User: The target is RNA polymerase subunit sigma-24 from Herpetosiphon, and the design is a 67-residue minibinder.

Target: MLVLIESLSDQEIIERAKAYDHAVLQHLYEAYSPALFRYIYYRIGDRETAEDIRADVFIKMLEGLGSFNYQGWSIASWLYRIAHDRVVDHLRRQGRRKQETLVDTVVDPADGPDQQSLASLDHAELYAALQQLTDEQAEVIILRFLQDRSIRDVAQITGRSEGAIKALQHRALNALGRLLRPVGD

Starting design: RRRRRRRRRRRLGAEEEEALLAAAYLEDLRLLAEFHAAGGGGGDDEELQRFWREKQDEFEDRFWDLQ

Computed backbone of the complex, before any changes:
């Protein structure tokens, strides 16, 4: 039996999403929600914040569907662009808030960061390595390799030229070579 | 087996899979950086991408063999 949504073209999906077809909207959420969470999480490092930003991405998608008309954009790249913008806004607010007051910082030892399970430690190591890069370098590594986006997609998502993405990738890989080299395990 | 461990195992089935994926990403990023530093690809994105996909496929094959 053909499952109609999975066989639809991007244009057909967009047209039905603009009509608020519940099945299509649910399909988009299920298809992209896990990947969007991983992208946001590796940029932010906090699960609760990543879940909140992911929810906001889908809200922004619903608000923007009526005017979505990006020539040459896929639905995926559009969702990642929304996520990129929300992450950038969050990082700016976090930096401004941290500079404004340090006494309002509260750490929930039980439920704030991931639990101290084996899975939590592996994610923490990957995140820590990415955090040693500049924000721009980490973003390129995450989108290009962890999210399997092409150079062209990353350029669209970040608003940079393809040449800039290649240069950032080159510098990021050089930095990773220094950061991930065993020094005396 | 305690009930907390049983719930942890059911949830950790997916979490353990993601942890293995994160470890594979970290190791494969290290290998990619070494390949790049050795002059692999000569700055050519196609060769870097091919190397990356090969390492990810090798992990997936081993992972499913263990299942």
């Amino acid at each position: 039996m053909l499952v109609l949504i999975e066989s639809l073209s991007d244009q057909e999906i967009i047209e039905r999403a603009k009509a608020y077809d519940h099945a299509v909207l649910q399909h988009l959420y299920e298809a992209y929600s896990p990947a969007l969470f991983r992208y946001i999480y590796y940029r932010i490092g906090d699960r609760e914040t990543a879940e909140d930003i992911r929810a906001d991405v889908f809200i922004k998608m619903l608000e923007g569907l009526g005017s979505f008309n990006y020539q040459g954009w896929s639905i995926a790249s559009w969702l990642y662009r929304i996520a990129h913008d929300r992450v950038v806004d969050h990082l700016r607010r976090q930096g401004r808030r941290k500079q404004e007051t340090l006494v309002d910082t509260v750490v929930d030892p039980a439920d704030g960061p991931d639990q101290q399970s084996l899975a939590s430690l592996d994610h923490a190591e990957l995140y820590a390595a990415l955090q040693q890069l500049t924000d721009e370098q980490a973003e390129v590594i995450i989108l290009r390799f962890l999210q399997d986006r092409s150079i062209r997609d990353v350029a669209q998502i970040t608003g940079r030229s393809e040449g800039a993405i290649k240069a950032l990738q080159h510098r990021a890989l050089n930095a990773l070579g220094r950061l991930l080299r065993p020094v005396g395990d | 087996r305690r009930r907390r461990r049983r719930r942890r195992r059911r949830r950790l089935g997916a979490e353990e899979e993601e942890a293995l994926l994160a470890a594979a990403y970290l190791e494969d990023l290290r290998l990619l950086a070494e390949f790049h530093a050795a002059g692999g690809g000569g700055g050519d994105d196609e060769e870097l991408q091919r190397f990356w996909r090969e390492k990810q496929d090798e992990f997936e094959d081993r992972f499913w063999d263990l299942q």

How does it sit?

Model: All structures and outcomes here are computed, and none is measured. The binder's helix 2 lays A19, A22, Y25, L26, L29, L32 and A33 along a largely hydrophobic target surface that includes L126, I141, F145, L146 and L173, while its H36 hydrogen-bonds to H170 and N174. From helix 3, D45 forms a salt bridge with target R144, and W52 rests against target F145.

User: True or false: E18L with D45L makes the binder weaker.

Model: True, it is predicted to be far weaker, with no reliable pose. E18 only grazes target H123, but D45 pairs with R144 and hydrogen-bonds to Q169. Leucine can do neither, making D45L the likelier cause.

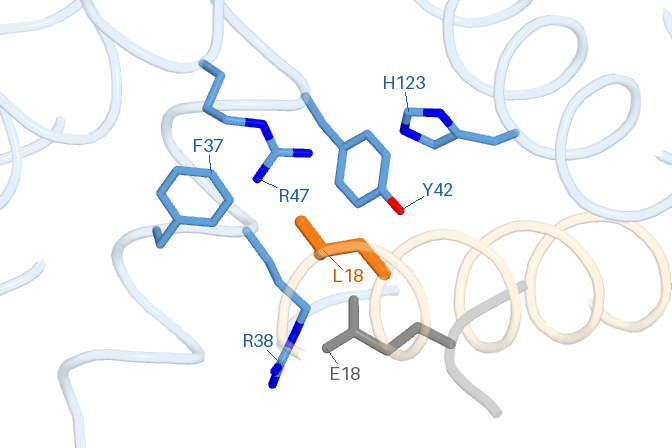
E18L near target R38, Y42 and H123, with the old side chain gray, the new one orange and target residues blue. Each close-up shows one of several predicted models, with close polar atoms joined by dashes; some don't hold up in repeat predictions, and the text doesn't count them.

User: Give me a call on E18Q with L26I: keep, cut or indifferent?

Model: Cut; predicted binding worsens. Q18 brushes target H123 just as E18 does. I26 still meets target E125 and L126 but loses L180, perhaps because isoleucine branches closer to the backbone.

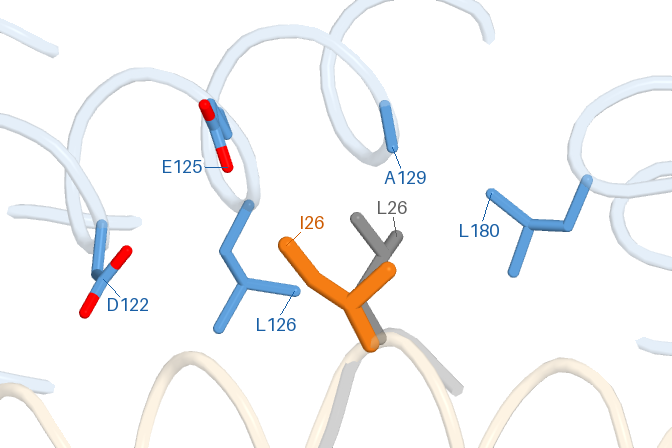
L26I beside target E125, L126 and L180.

User: Suppose H36W and W64F go in. What happens to binding?

Model: Predicted binding increases, making this the best design so far. W36 gives up histidine's hydrogen bond to target H170 but keeps the one to N174, and its larger ring probably covers H170 and L173 better. Binder D45 trades its R144 salt bridge for a backbone hydrogen bond. Position 64 has no lasting target contact either way, though its effect isn't isolated.

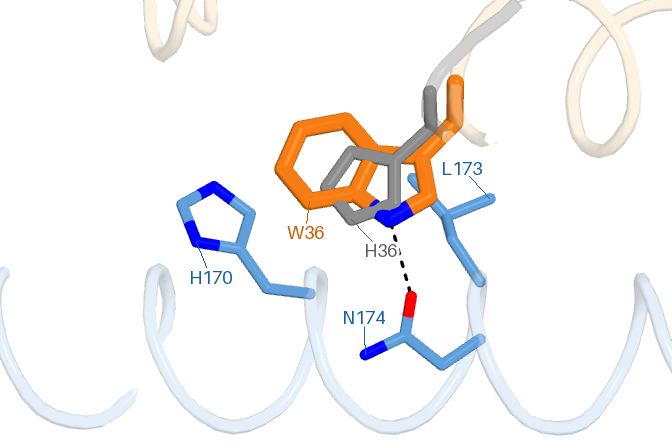
H36W beside target H170, L173 and N174.

User: Determine whether binding rises after A19S with Y25I.

Model: No, it falls sharply in the prediction. S19 adds a hydrogen bond to target D122. I25 still touches target L126 and L146, but cannot make tyrosine's hydrogen bond to the L146 backbone, a plausible cost.

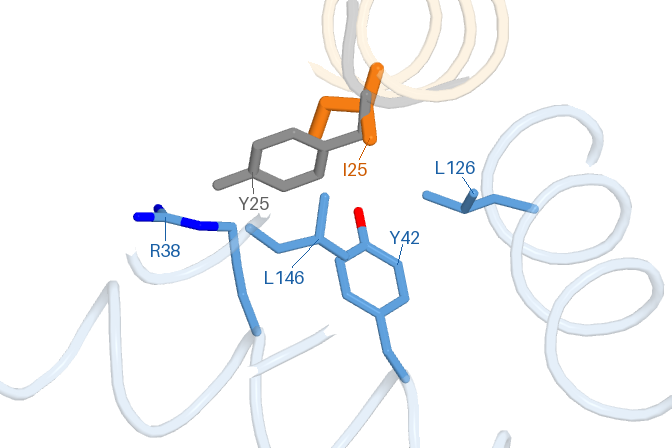
Y25I among target R38, Y42, L126 and L146.

User: Does Y25I with A37E reduce affinity?

Model: Yes, predicted affinity drops steeply, although E37 gains a salt bridge with target R181. The bond to the L146 backbone disappears again. Both mutants share Y25I, strengthening the case for tyrosine.

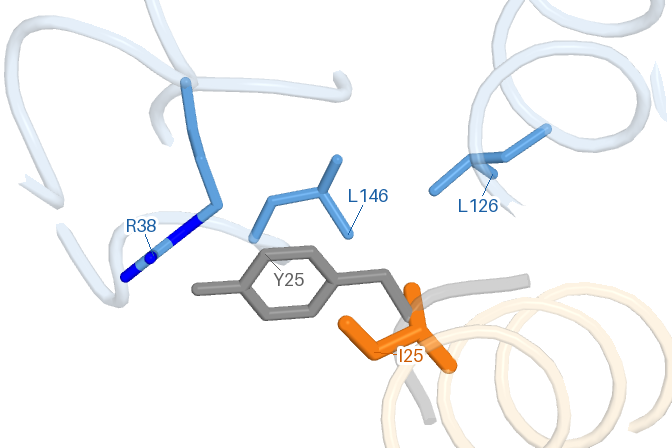
Y25I beside target R38, L126 and L146.

User: True or false: A19L, A22N, L32V and L48K together weaken the binder.

Model: True, predicted binding is far weaker, and no dependable pose emerges. A19 and A22 sit against target A119, D122 and H123, where larger residues may not fit. V32 shortens a side chain touching F145 and L173, and K48 brings charge near them. Any could be responsible.

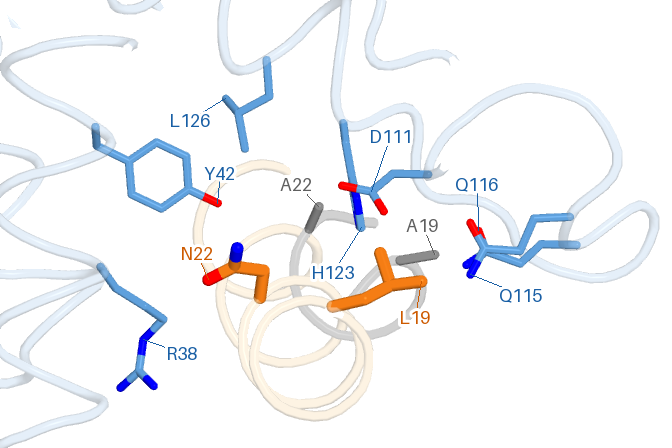
A22N and A19L near target Y42, Q115, Q116, H123 and L126.

User: Keep, cut or indifferent on E18F, L21F, L29F and Q49M?

Model: Cut; modelled binding worsens. F18 reaches target Y41 and Y42, and F29 spreads from I141 to L126, F145 and L146. But position 21 loses target R38, M49 loses glutamine's hydrogen bonds to R144 and D148, and the pose shifts. The added bulk may displace the helix.

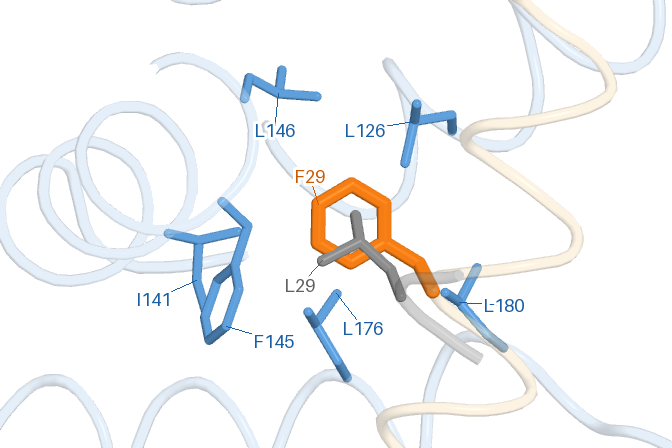
L29F among target L126, I141, F145 and L146.

User: What happens to binding with A23R and A33N?

Model: Predicted binding decreases greatly, leaving no credible pose. A23 has no regular target contact, whereas A33 nestles against target L176. A larger, polar asparagine probably suits that spot poorly.

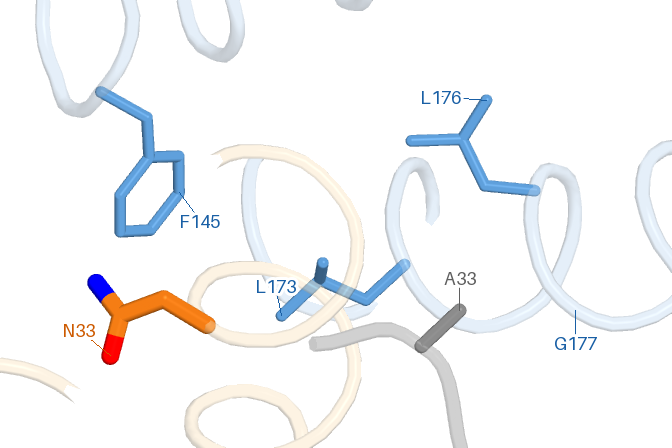
A33N, laid onto the earlier design's pose, near target L173, L176 and G177.

User: Does binding rise after E18F, L21G, E34D and L48I?

Model: No, it is predicted to fall. D34 gains a salt bridge with target R181 and I48 settles against F145, but F18 only skims R38 and H123. G21 loses leucine's contact with R38, and glycine may also loosen the helix.

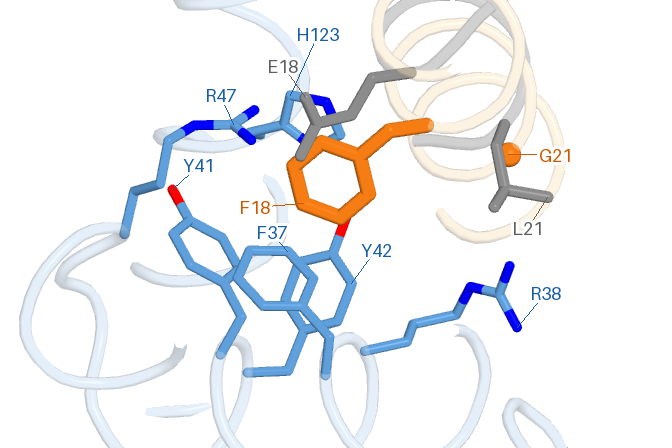
E18F and L21G near target R38, Y42 and H123.

User: Do E15K, R30L, L48M and Q49E reduce affinity?

Model: Yes, computed affinity decreases a lot. K15 grazes target R47 instead of A119, L30 retains L180, and M48 leans on Q169 and L173. E49 forms a salt bridge with R144 but loses the hydrogen bonds to its backbone and to D148. Placing an acid near D148 could be part of the cost.

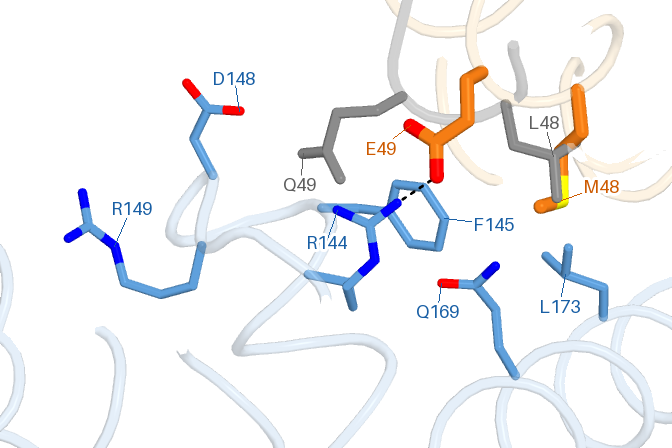
Q49E and L48M near target R144, D148, Q169 and L173.

User: True or false: E15R with A22K weakens the binder.

Model: True, the prediction is far weaker, without a trustworthy pose. E15 only brushes target A119, while A22 lies close against D122 and H123. Both mutants that enlarge position 22 lose the pose, suggesting limited room, though neither changes it alone.

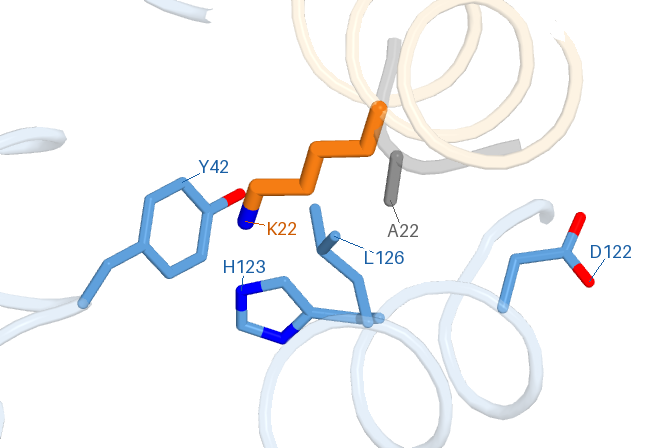
A22K beside target D122, H123 and L126.

User: What's your call on Y25W with W36L?

Model: Cut; expected binding worsens. W25 adds contact with target R38 but loses the hydrogen bond to the L146 backbone. L36 stays against H170 and L173 but cannot bond to N174. Hydrophobic contact alone seems insufficient at one or both sites.

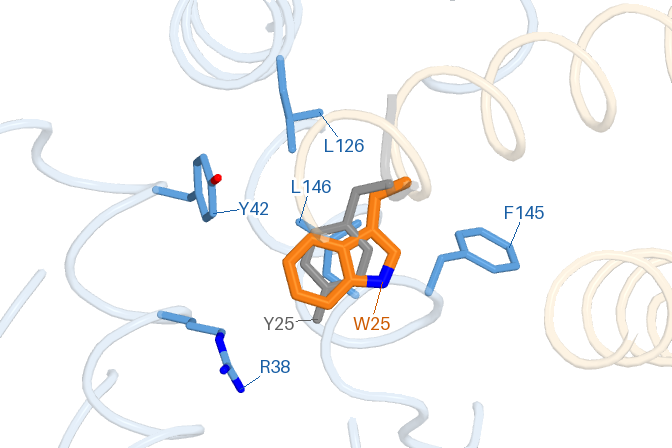
Y25W among target R38, L126 and L146.

User: Suppose A19S, L21E, Q49Y and F63Y go in. What happens?

Model: Predicted binding increases, and this becomes the best design so far. S19 hydrogen-bonds to target D122, and E21 turns a nonpolar contact with R38 into a salt bridge. Y49 lays its ring against R144 and F145 while keeping a hydrogen bond to D148. Position 63 remains off the interface. No single mutation can take the credit.

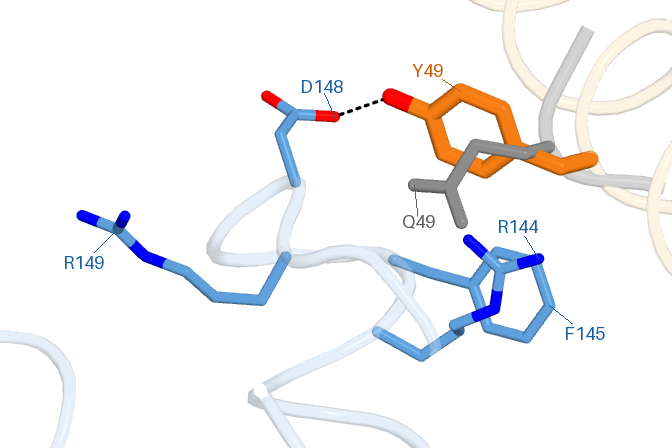
Q49Y beside target R144, F145 and D148.

User: Determine whether binding rises after E34L with D45R.

Model: No, predicted binding plunges, and no convincing pose remains. E34 scarcely reaches target P182, but D45 hydrogen-bonds to Q169 and H170 beside K166. Arginine brings bulk and positive charge to that basic patch. Together with the D45L mutant, this suggests a need for aspartate.

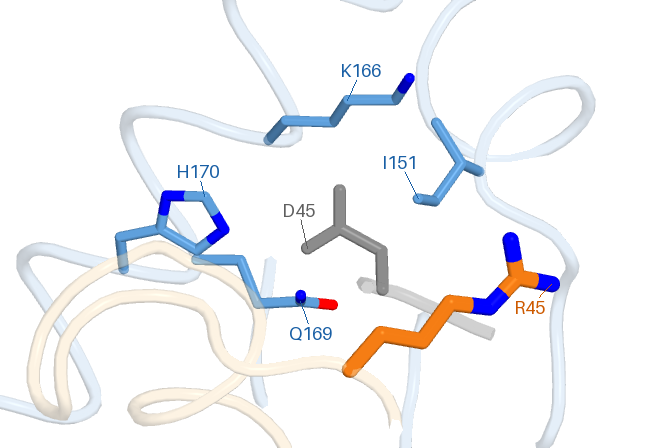
D45R, laid onto the earlier design's pose, near target K166, Q169 and H170.

User: Do S19A, L26A, L48M and Y49F reduce affinity?

Model: Yes, predicted affinity drops heavily, and the pose becomes uncertain. A19 and F49 lack the hydroxyls that bond to target D122 and D148. A26 removes most of a side chain touching E125, L126 and L180, and M48 alters the contact with L173. These losses may add up.

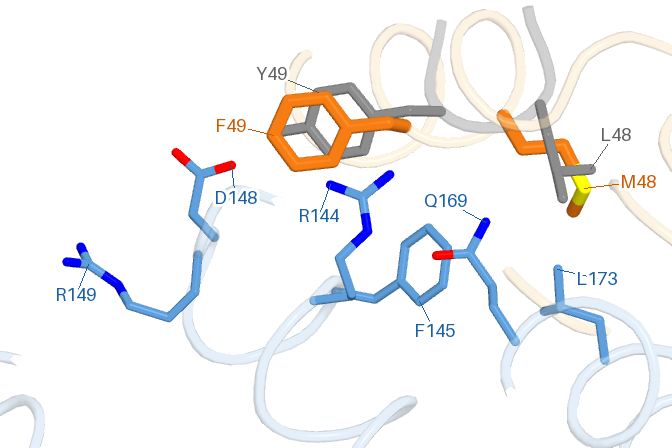
Y49F and L48M near target F145, D148 and L173.

User: True or false: D28G with D44T weakens the binder.

Model: False, it is predicted to be stronger and is now the best design so far. Neither position 28 in helix 2 nor 44 in the loop touches the target consistently, before or after, and binder E46 loses a salt bridge with target R144. The contacts don't explain the gain.

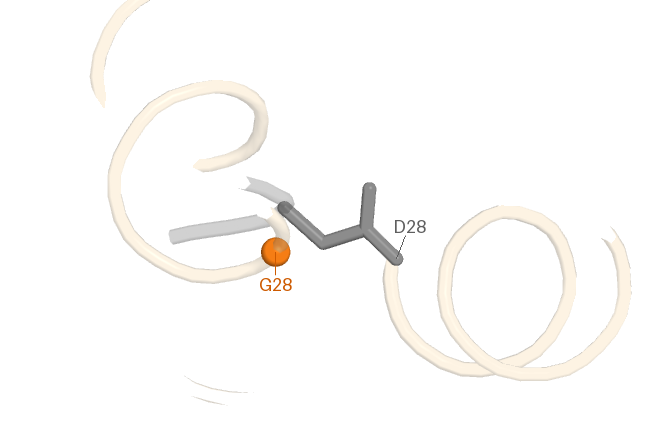
D28G, with no target residue close enough to be drawn.

User: Keep, cut or indifferent on S19A with G43D?

Model: Indifferent; predicted binding is about flat, so neither is carried forward. S19 by now only brushes target L118, A119 and D122, and A19 rests against A119 instead. Loop position 43 stays clear of the target. Either small residue seems acceptable at 19.

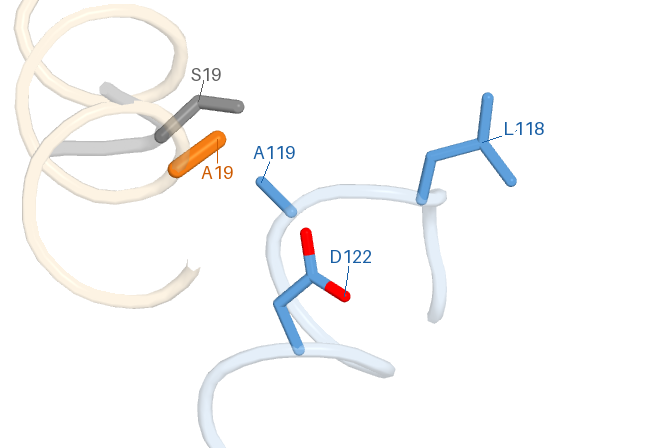
S19A beside target L118, A119 and D122.

User: Which design is best overall?

Model: The one carrying A19S, L21E, D28G, H36W, D44T, Q49Y, F63Y and W64F. It is predicted to bind far better than the start, with a confidently modelled interface.

Final design: RRRRRRRRRRRLGAEEEESLEAAAYLEGLRLLAEFWAAGGGGGTDEELYRFWREKQDEFEDRYFDLQ

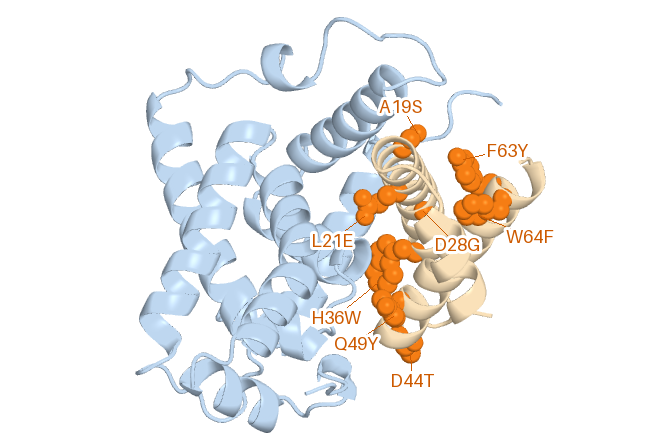
The final complex, with the target pale blue, the binder pale orange and side chains that differ from the start as orange spheres.

User: What does this target want from a binder?

Model: The predictions favor a hydrophobic helix face, with binder L26, L29 and L32 covering target L126, I141, F145 and L173, and small residues at 19, 22 and 33 where the helix comes close.

Around it, they favor aromatics that also hydrogen-bond: binder Y25 to the target's L146 backbone, W36 to N174, Y49 to D148 and W52 to the F145 backbone. Acids suit position 21, facing target R38, and position 45, near K166 and Q169. Binder R53 adds a salt bridge with D148, though neither it nor W52 is varied.

Mutations come in groups, so individual preferences are inferred. With that caution, the predictions argue against enlarging 22 or 33, shrinking 26, adding bulk at 29, replacing D45, or giving up the hydrogen bonds at 25, 36 and 49.